User: The target is a DUF4143 domain-containing protein from Pseudomonadota.

Target sequence: MEVDFVLESTDRQLIGIEVKAAATVTHDDFRGLKKLQTLTGKRFVSGIVLHDGDQALPFGEGLWAVPFAML

Starting antibody Fv: VH: QVQLVQSGGGLVQPGGSLRVSCAASGFTFSKYFMDWVRQAPGKGFEWVGRSYNGSPSDTTEYAASVRGRFTISRHTSEDLLYLELNTVKTEDTAVYFCARVDFKLSPNFVPRLNLDIWGQGTMVTVSS VL: DIQMTQSPSSVSASVGDRVIITCRASQGIFSVLAWYQQKPGRAPRLLIYDASKLQSGVPSRFSGRGSGTEFTLTINSLQPEDFATYYCQQSLGTSLTFGGGTKVEIK

In silico complex, binder last:
């Protein structure tokens, strides 16, 4: 399972983050985050692919492509 | 300055159709998510749906209560947001607001969506 | 959908009173909660975002607290222009859900 960062809150909730140095994001870029979501169930809050594009985009429940510029 | 100006609406019979429009100005329309939210007379708010920025044909989301009956679209070169209400029911009677979404990742990377700019609202009445 | 339960449904108050409005989420929503003010016949106005941060132009007599499932909006010396209906809103889920509203009326 390959997720670049996994953040855990004090309440044991999880946020997965992938970094992609490209403007185009596809569903395949969420493969690791979807695995994390399945493995962690209710603890999983959000999966984020950070990218070089300029728009935030949804990729399913709890999954988002988010531009670096929005950090 | 930054504003959303709505038009359309009115009276429609059950099973009928109509369109509500929302004109954006003062900001880069294509960079923002846009929501429709409705308020039945004397009631609170119900989220209707979302157009995710710039990608008109394949990035919309709807509340279960309207999915399959309502369509959200944009005319991006004209900065217009549309809500088409089809097969309307009496429970669709409400004031319909368009709103601009302020999307951010919180410091803990939790996505959050606030409605920071609202249109003035458009009344839709579904009645025989 | 995440259910938002707001209380009280109404409150009668005088100018200068402290008013506290409570919002409870059916599951944890971190701090992704907003508060809106709506006057009759008007569109809502965003007051508070991220549970506790004031939107630009909102007076400091408004404050928000909470995280997880329990949130409050406090108006610390009610002014005549504060008589309105207040709504909380969460955005953790795909669909936005709102509390049922709290109407603040003149006593």
């Amino acid at each position: 399972m390959e997720v670049d960062f996994v953040l855990e809150s004090t309440d044991r909730q999880l946020i997965g983050i992938e970094v992609k140095a490209a403007a185009t994001v596809t569903h395949d870029d969420f493969r690791g985050l979807k695995k994390l979501q399945t493995l962690t169930g209710k603890r999983f809050v959000s999966g984020i692919v950070l990218h070089d594009g300029d728009q935030a985009l949804p990729f399913g429940e709890g999954l988002w492509a988010v531009p670096f510029a929005m950090l | 300055q930054v504003q959303l100006v709505q038009s359309g609406g009115g009276l429609v019979q059950p099973g009928g159709s109509l369109r509500v429009s929302c004109a954006a100005s003062g900001f880069t329309f294509s960079k923002y998510f846009m929501d429709w939210v409705r308020q039945a007379p004397g009631k609170g708010f119900e989220w209707v749906g979302r157009s995710y920025n710039g990608s008109p044909s394949d990035t919309t989301e709807y509340a279960a209560s309207v999915r399959g009956r309502f369509t959200i679209s944009r005319h991006t070169s004209e900065d217009l947001l549309y809500l088409e209400l089809n097969t309307v029911k009496t429970e669709d009677t409400a004031v319909y607001f368009c709103a601009r979404v302020d999307f951010k990742l919180s410091p803990n990377f939790v996505p959050r969506l606030n409605l920071d700019i609202w249109g003035q609202g458009t009344m839709v009445t579904v009645s025989s | 959908d995440i259910q938002m339960t707001q209380s009280p449904s109404s409150v009668s108050a005088s100018v200068g009173d402290r008013v506290i409005i409570t919002c409870r989420a059916s599951q944890g929503i971190f701090s992704v909660l907003a508060w809106y003010q709506q006057k009759p016949g008007r569109a809502p106005r965003l007051l508070i975002y991220d549970a506790s941060k004031l939107q630009s132009g909102v007076p400091s007599r408004f404050s928000g607290r909470g995280s997880g499932t329990e949130f409050t909006l406090t108006i610390n010396s009610l002014q005549p222009e504060d008589f309105a209906t207040y709504y909380c809103q969460q955005s953790l889920g795909t669909s936005l859900t709102f509390g049922g509203g709290t109407k603040v009326e003149i006593k």

All structures and binding verdicts here come from computation, not measurement.

Numbering sequentially along the heavy (H:) and light (L:) chains, take H:phenylalanine 33 to isoleucine, H:leucine 105 to proline, H:phenylalanine 109 to leucine and L:leucine 92 to proline. Respectively, the originals touch target Ala56/Trp64, Ile48/Val66/Leu71, Leu7/Ile17/Leu71 and Val45. Does this strengthen the binder's hold?

Expert: No, predicted binding weakens. The pose shifts, H:Ile33 loses contact, H:Pro105 leaves target Ile48 and Val66, and H:Leu109 keeps only Ile17. Reduced hydrophobic coverage probably outweighs new hydrogen bonds, including L:Pro92's to target Ser46. The starting design remains the template.

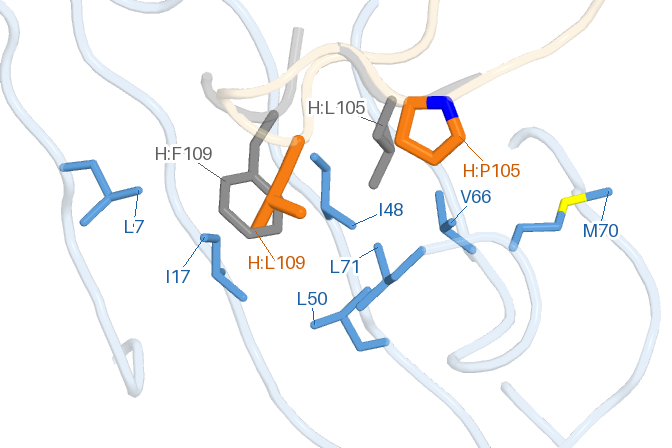
H:Phe109 to leucine and H:Leu105 to proline near target Ile17, Ile48 and Leu71, with old side chains gray, new ones orange and target residues blue. Here and below, any dashes link polar atoms that lie close in one sampled model; the text goes by what most predictions agree on, which may be fewer bonds.

User: Would H:serine 55 to glycine and H:serine 57 to glycine damage the interface? Neither CDR-H2 serine makes steady contact.

Expert: No, predicted binding holds, and the template stays. The glycines only graze target Leu57 and Pro58, so these serines seem dispensable.

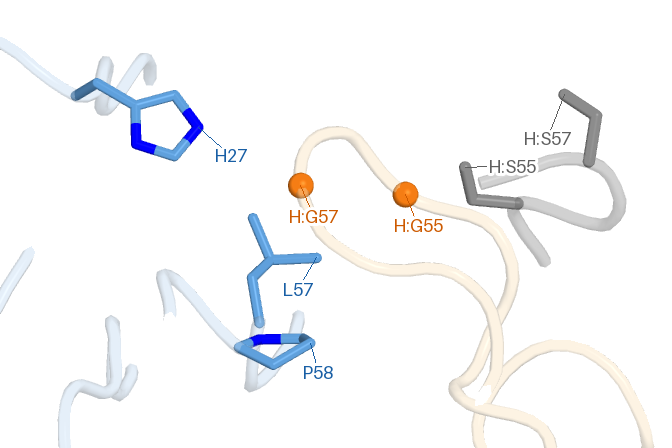
Both serines to glycine near target Leu57 and Pro58, with the old binder overlaid on the new pose.

User: Would ordering H:proline 56 to asparagine with L:serine 95 to threonine give me a better binder? Neither currently engages the target.

Expert: No, an equivalent one is predicted. Neither replacement makes steady contact either, which probably explains it. The template is unchanged.

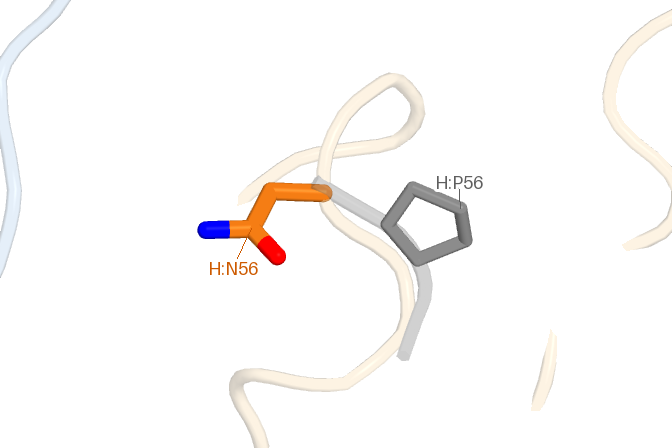
H:Pro56 to asparagine, with no target residue close enough to draw.

User: Estimate the effect of H:leucine 105 to isoleucine and H:phenylalanine 109 to leucine, where CDR-H3 covers target Leu7, Ile17, Ile48, Val66 and Leu71.

Expert: It likely maintains predicted binding, so the template stays. H:Ile105 keeps target Val66 and Leu71, while H:Leu109 keeps Leu7 and Ile17. This greasy patch apparently accepts some exchange of nonpolar side chains.

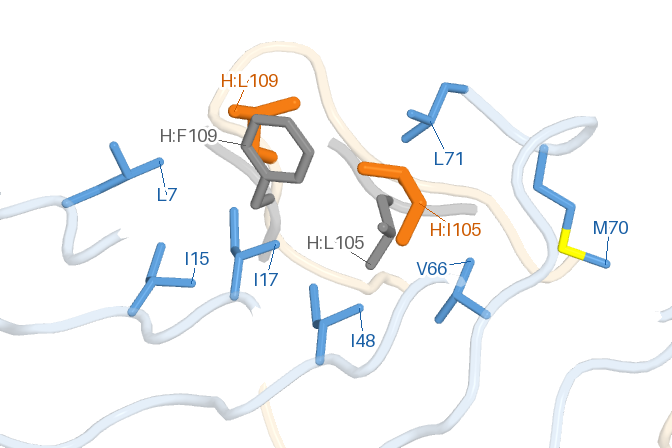
H:Phe109 to leucine and H:Leu105 to isoleucine near target Leu7, Ile17, Val66 and Leu71.

User: H:Phe33 touches target Ala56 and Trp64, and H:Pro111 touches Ser46, Ile48 and Trp64. True or false: H:phenylalanine 33 to leucine with H:proline 111 to aspartate boosts affinity.

Expert: False; predicted affinity drops sharply, and no reliable pose emerges. Burying a charge against nonpolar residues could be costly, as could losing the aromatic ring. Neither mutation is kept.

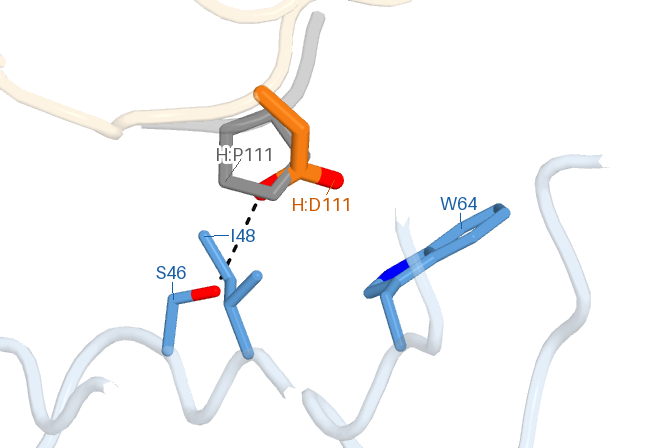
H:Pro111 to aspartate near target Ser46, Ile48 and Trp64.

User: Does H:glycine 54 to threonine with H:leucine 105 to glutamate strengthen binding? The glycine has no steady partner; the leucine meets target Ile48, Val66 and Leu71.

Expert: No, predicted binding is far weaker, and the template stands. H:Thr54 reaches target Leu57, but H:Glu105 only skims Met70 and Leu71, and H:Phe103 loses Trp64 and Val66. A carboxylate probably suits this hydrophobic surface poorly.

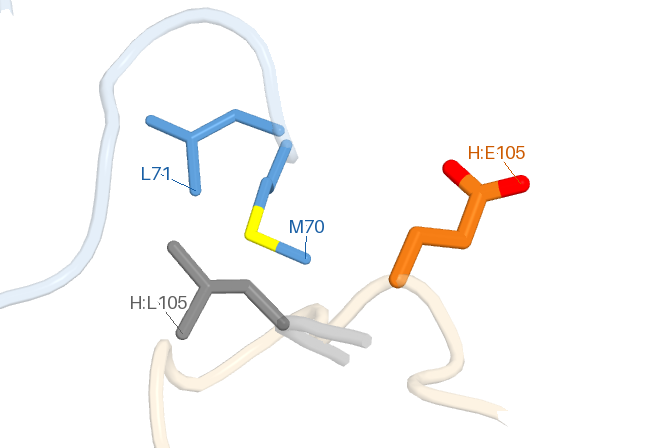
H:Leu105 to glutamate near target Met70 and Leu71, with the old binder overlaid on the new pose.

User: Would H:proline 56 to asparagine, H:aspartate 58 to tyrosine, H:asparagine 108 to glutamate and H:valine 110 to isoleucine harm the interface? H:Val110 rests against target Ile15, H:Asn108 brushes it, and the others lack contact.

Expert: No, predicted binding benefits, and this becomes the template. H:Asn56 hydrogen-bonds to the target's Ala56 backbone and touches Leu57, H:Ser55 bonds to Gln55, and H:Ile110 adds Ser46. H:Tyr58 and H:Glu108 make little or no contact. The new hydrogen bonds may help, but asparagine 56 did nothing earlier, so context seems to matter.

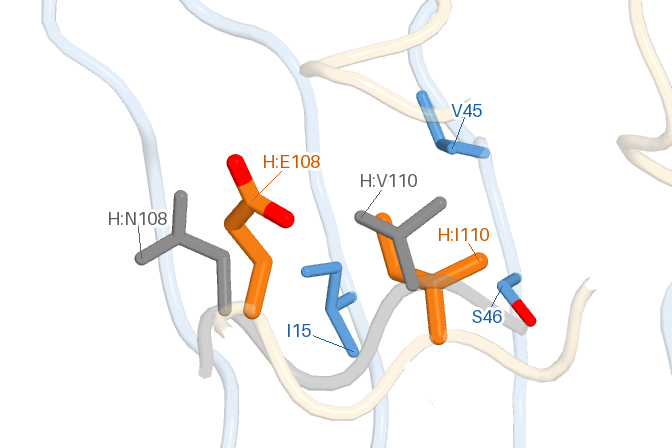
H:Val110 to isoleucine and H:Asn108 to glutamate near target Ile15, Val45 and Ser46.

User: Would H:phenylalanine 33 to arginine, H:serine 55 to arginine, H:lysine 104 to arginine and L:phenylalanine 30 to leucine make a better binder? Respectively, they now touch target Trp64, Gln55, Met70 (faintly) and Ser9/Gln13/Ile15/Val45.

Expert: No, a worse one is predicted, so the template stays. H:Arg33 trades target Trp64 for a hydrogen bond to Ala56's backbone, H:Asn56 loses its contacts, and H:Tyr52 leaves Trp64. L:Leu30 keeps most of its partners, which suggests the trouble lies with the arginines.

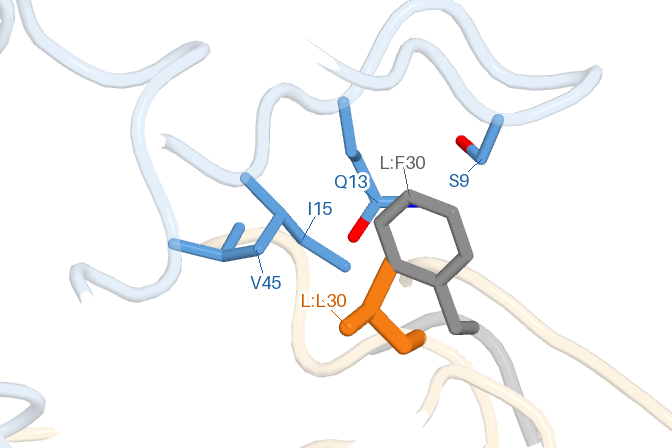
L:Phe30 to leucine near target Ser9, Gln13, Ile15 and Val45.

User: Estimate the effect of H:serine 55 to glycine, H:isoleucine 110 to valine, H:asparagine 114 to alanine and L:phenylalanine 30 to leucine. H:Ser55 bonds to target Gln55, H:Ile110 meets Ile15 and Ser46, H:Asn114 has no partner, and L:Phe30 spans Ser9, Gln13, Ile15 and Val45.

Expert: Predicted binding improves, making this the template. H:Val110 keeps its partners and L:Leu30 retains target Ile15 and Val45. H:Asn53 now hydrogen-bonds to target Gln55, and the L:Gly28 backbone to Gln13. Smaller side chains may let the loops settle, though no single mutation can be credited.

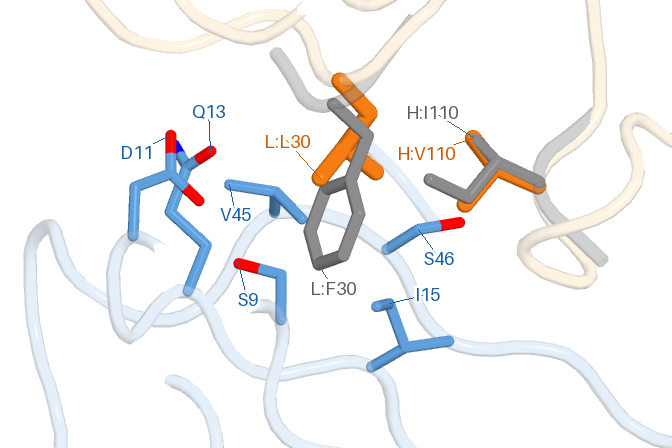
L:Phe30 to leucine and H:Ile110 to valine near target Gln13, Ile15, Val45 and Ser46.

User: True or false: H:tyrosine 52 to phenylalanine, H:leucine 105 to phenylalanine, H:phenylalanine 109 to tyrosine and L:leucine 92 to methionine raise affinity. Respectively, the originals touch target Pro58, Ile48/Val66, Leu7/Ile17/Leu71 and Val45.

Expert: False; predicted affinity falls steeply, and the template stays. Those contacts all persist, and H:Phe105 adds target Leu50, Met70 and Leu71, so contacts don't explain the result. Crowding or a buried tyrosine hydroxyl is possible.

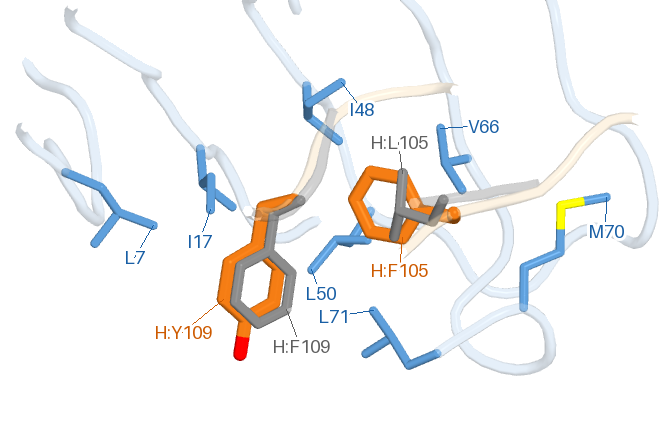
H:Phe109 to tyrosine and H:Leu105 to phenylalanine near target Ile17, Ile48, Leu50 and Leu71.

User: Do H:phenylalanine 109 to tryptophan, H:valine 110 to isoleucine, H:proline 111 to leucine and L:glycine 28 to glutamine tighten the hold? Respectively, the originals engage target Leu7/Ile17/Leu71, Ile15/Ser46, Ile48/Trp64 and Gln13.

Expert: No, predicted binding is much weaker, so none is kept. H:Trp109 adds target Leu50, but H:Ile110 loses Ile15, H:Leu111 loses Ile48, H:Phe103 leaves Trp64, and L:Gln28 lacks glycine's hydrogen bond. Extra bulk and the missing proline may distort CDR-H3.

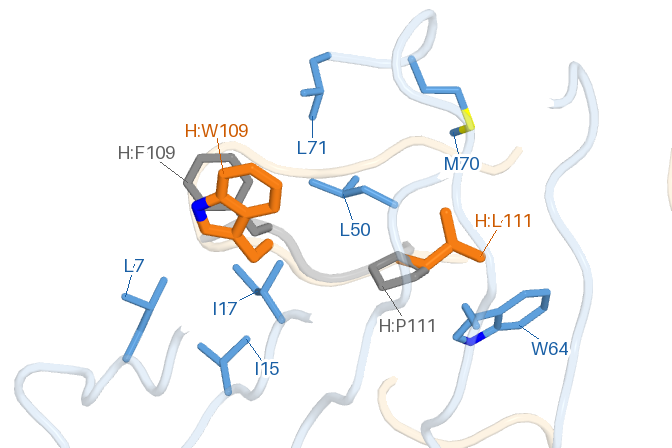
H:Phe109 to tryptophan and H:Pro111 to leucine near target Ile17, Leu50 and Trp64.

User: Would H:tyrosine 52 to arginine, H:asparagine 56 to phenylalanine, L:glycine 28 to tyrosine and L:leucine 92 to phenylalanine damage the interface? Respectively, they now engage target Pro58, Ala56/Leu57, Gln13 and Val45.

Expert: Yes, predicted binding suffers badly, and the template stands. Without a trustworthy pose the cause is uncertain, but bulky rings replace both hydrogen-bonding residues, and a charge replaces the ring beside target Pro58.

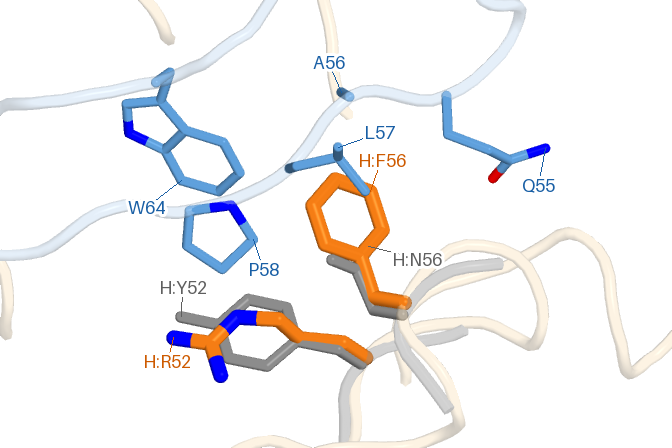
H:Asn56 to phenylalanine and H:Tyr52 to arginine near target Ala56, Leu57 and Pro58, with the variant overlaid on the earlier pose.

User: Would ordering H:asparagine 56 to lysine with H:glutamate 108 to arginine get me a better binder? The asparagine bonds to target Ala56 and touches Leu57; the glutamate grazes Ile15.

Expert: No, the prediction is worse, and the template stays. H:Lys56 bonds to the target's Pro58 backbone instead, H:Arg108 remains marginal, H:Val110 loses Ser46, and L:Leu30 loses Ile15. Rearranged hydrogen bonds apparently don't repay the lost packing.

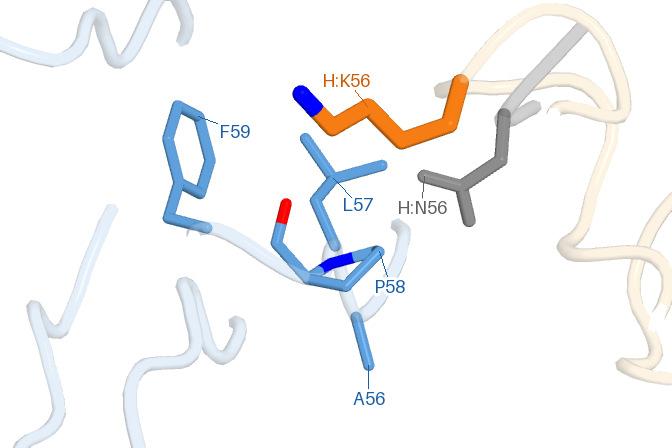
H:Asn56 to lysine near target Ala56, Leu57 and Pro58.

User: Estimate the effect of H:glycine 55 to threonine, H:asparagine 56 to arginine, L:isoleucine 29 to tyrosine and L:leucine 30 to serine. H:Gly55 skims target Gln55 and Leu57, H:Asn56 holds Ala56 and Leu57, L:Ile29 brushes Gln13, and L:Leu30 covers Ile15 and Val45.

Expert: It impairs predicted binding, so the template remains. The pose moves, and of the replacements only L:Tyr29 makes steady contact, with target Val45. Losing the asparagine's hydrogen bond and the leucine's nonpolar cover plausibly contributes.

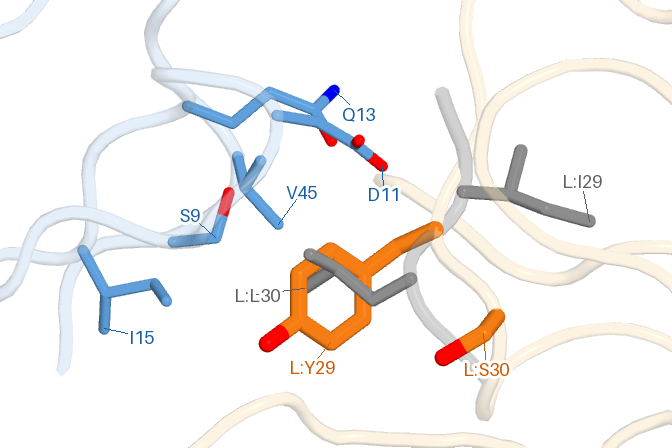
L:Leu30 to serine and L:Ile29 to tyrosine near target Gln13, Ile15 and Val45.

User: True or false: H:tyrosine 52 to arginine, H:asparagine 56 to glycine, H:glutamate 108 to serine and L:serine 95 to threonine boost affinity. The first three respectively touch target Pro58, Ala56/Leu57 and, lightly, Ile15; L:Ser95 has no partner.

Expert: False; predicted affinity drops greatly, and the template stays. H:Gly56 loses the hydrogen bond, while H:Arg52 still meets target Pro58, whose nonpolar ring probably suits it poorly. Contacts at the other sites are unchanged.

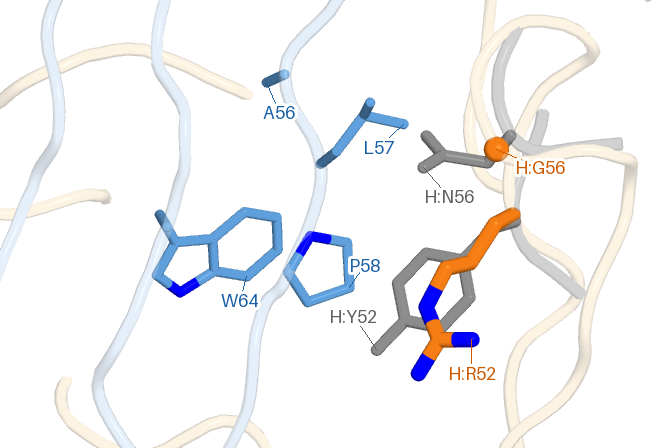
H:Asn56 to glycine and H:Tyr52 to arginine near target Ala56, Leu57 and Pro58.

User: Does H:tyrosine 52 to leucine with H:leucine 113 to phenylalanine strengthen binding? The tyrosine lies against target Pro58, and the leucine hardly reaches Trp64.

Expert: Yes, predicted binding strengthens, and this becomes the template. H:Leu52 keeps target Pro58, while H:Phe113 settles against Trp64. Aromatic packing may outweigh the lost bond between H:Asn53 and target Gln55, though either mutation could be responsible.

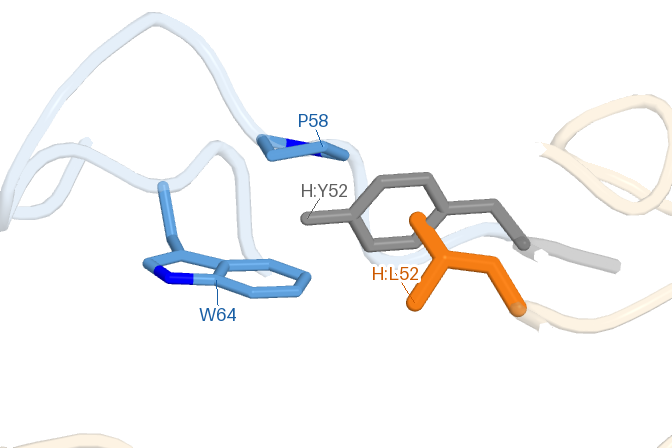
H:Tyr52 to leucine near target Pro58 and Trp64.

User: Would H:asparagine 53 to arginine, H:asparagine 56 to glycine, H:phenylalanine 103 to methionine and H:glutamate 108 to lysine harm the interface? H:Asn53 grazes target Gln55, H:Asn56 holds Ala56 and Leu57, H:Phe103 meets Ala56, Trp64 and Met70, and H:Glu108 skims Leu7 and Ile15.

Expert: Yes, predicted binding suffers, so the template stays. The pose shifts, H:Gly56 and H:Lys108 disengage, and H:Met103 loses target Trp64. H:Arg53's new bond to the target's Asp54 backbone apparently cannot compensate.

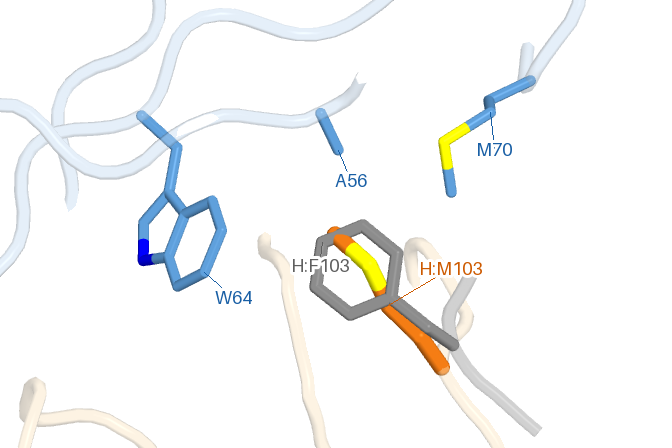
H:Phe103 to methionine near target Ala56, Trp64 and Met70.

User: Which design is best overall, and what does this target want?

Expert: The template carrying H:Leu52 and H:Phe113 is best, with a confidently modelled interface and far better predicted binding than the start. It also carries H:Gly55, H:Asn56, H:Tyr58, H:Glu108, H:Ala114 and L:Leu30.

Final sequences: VH: QVQLVQSGGGLVQPGGSLRVSCAASGFTFSKYFMDWVRQAPGKGFEWVGRSLNGGNSYTTEYAASVRGRFTISRHTSEDLLYLELNTVKTEDTAVYFCARVDFKLSPEFVPRFALDIWGQGTMVTVSS VL: DIQMTQSPSSVSASVGDRVIITCRASQGILSVLAWYQQKPGRAPRLLIYDASKLQSGVPSRFSGRGSGTEFTLTINSLQPEDFATYYCQQSLGTSLTFGGGTKVEIK

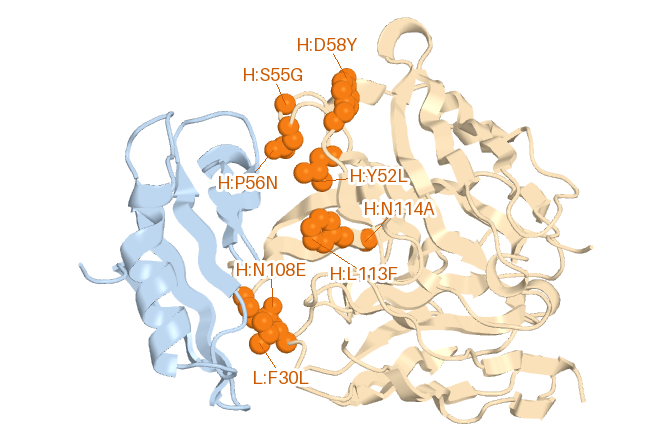
The final complex, with the target pale blue, the binder pale orange and side chains differing from the start as orange spheres.

The predictions favor a well-fitted hydrophobic surface. Target Trp64 is best surrounded by H:Phe33, H:Phe103, H:Pro111 and H:Phe113. The patch of target Ile17, Ile48, Val66 and Leu71 suits leucine or isoleucine at H:105 and phenylalanine or leucine at H:109. Target Ile15 takes nonpolar partners such as H:Val110 and L:Leu30, and Pro58 takes H:Leu52. Around these, H:Asn56 hydrogen-bonds to the target's Ala56 backbone, and the L:Gly28 backbone to Gln13.

The predictions disfavor charges at H:33, H:52, H:105 and H:111, larger rings at H:105 and H:109, and replacing H:Asn56 once it is engaged. These mutations all appear in combinations, so each individual preference is an inference.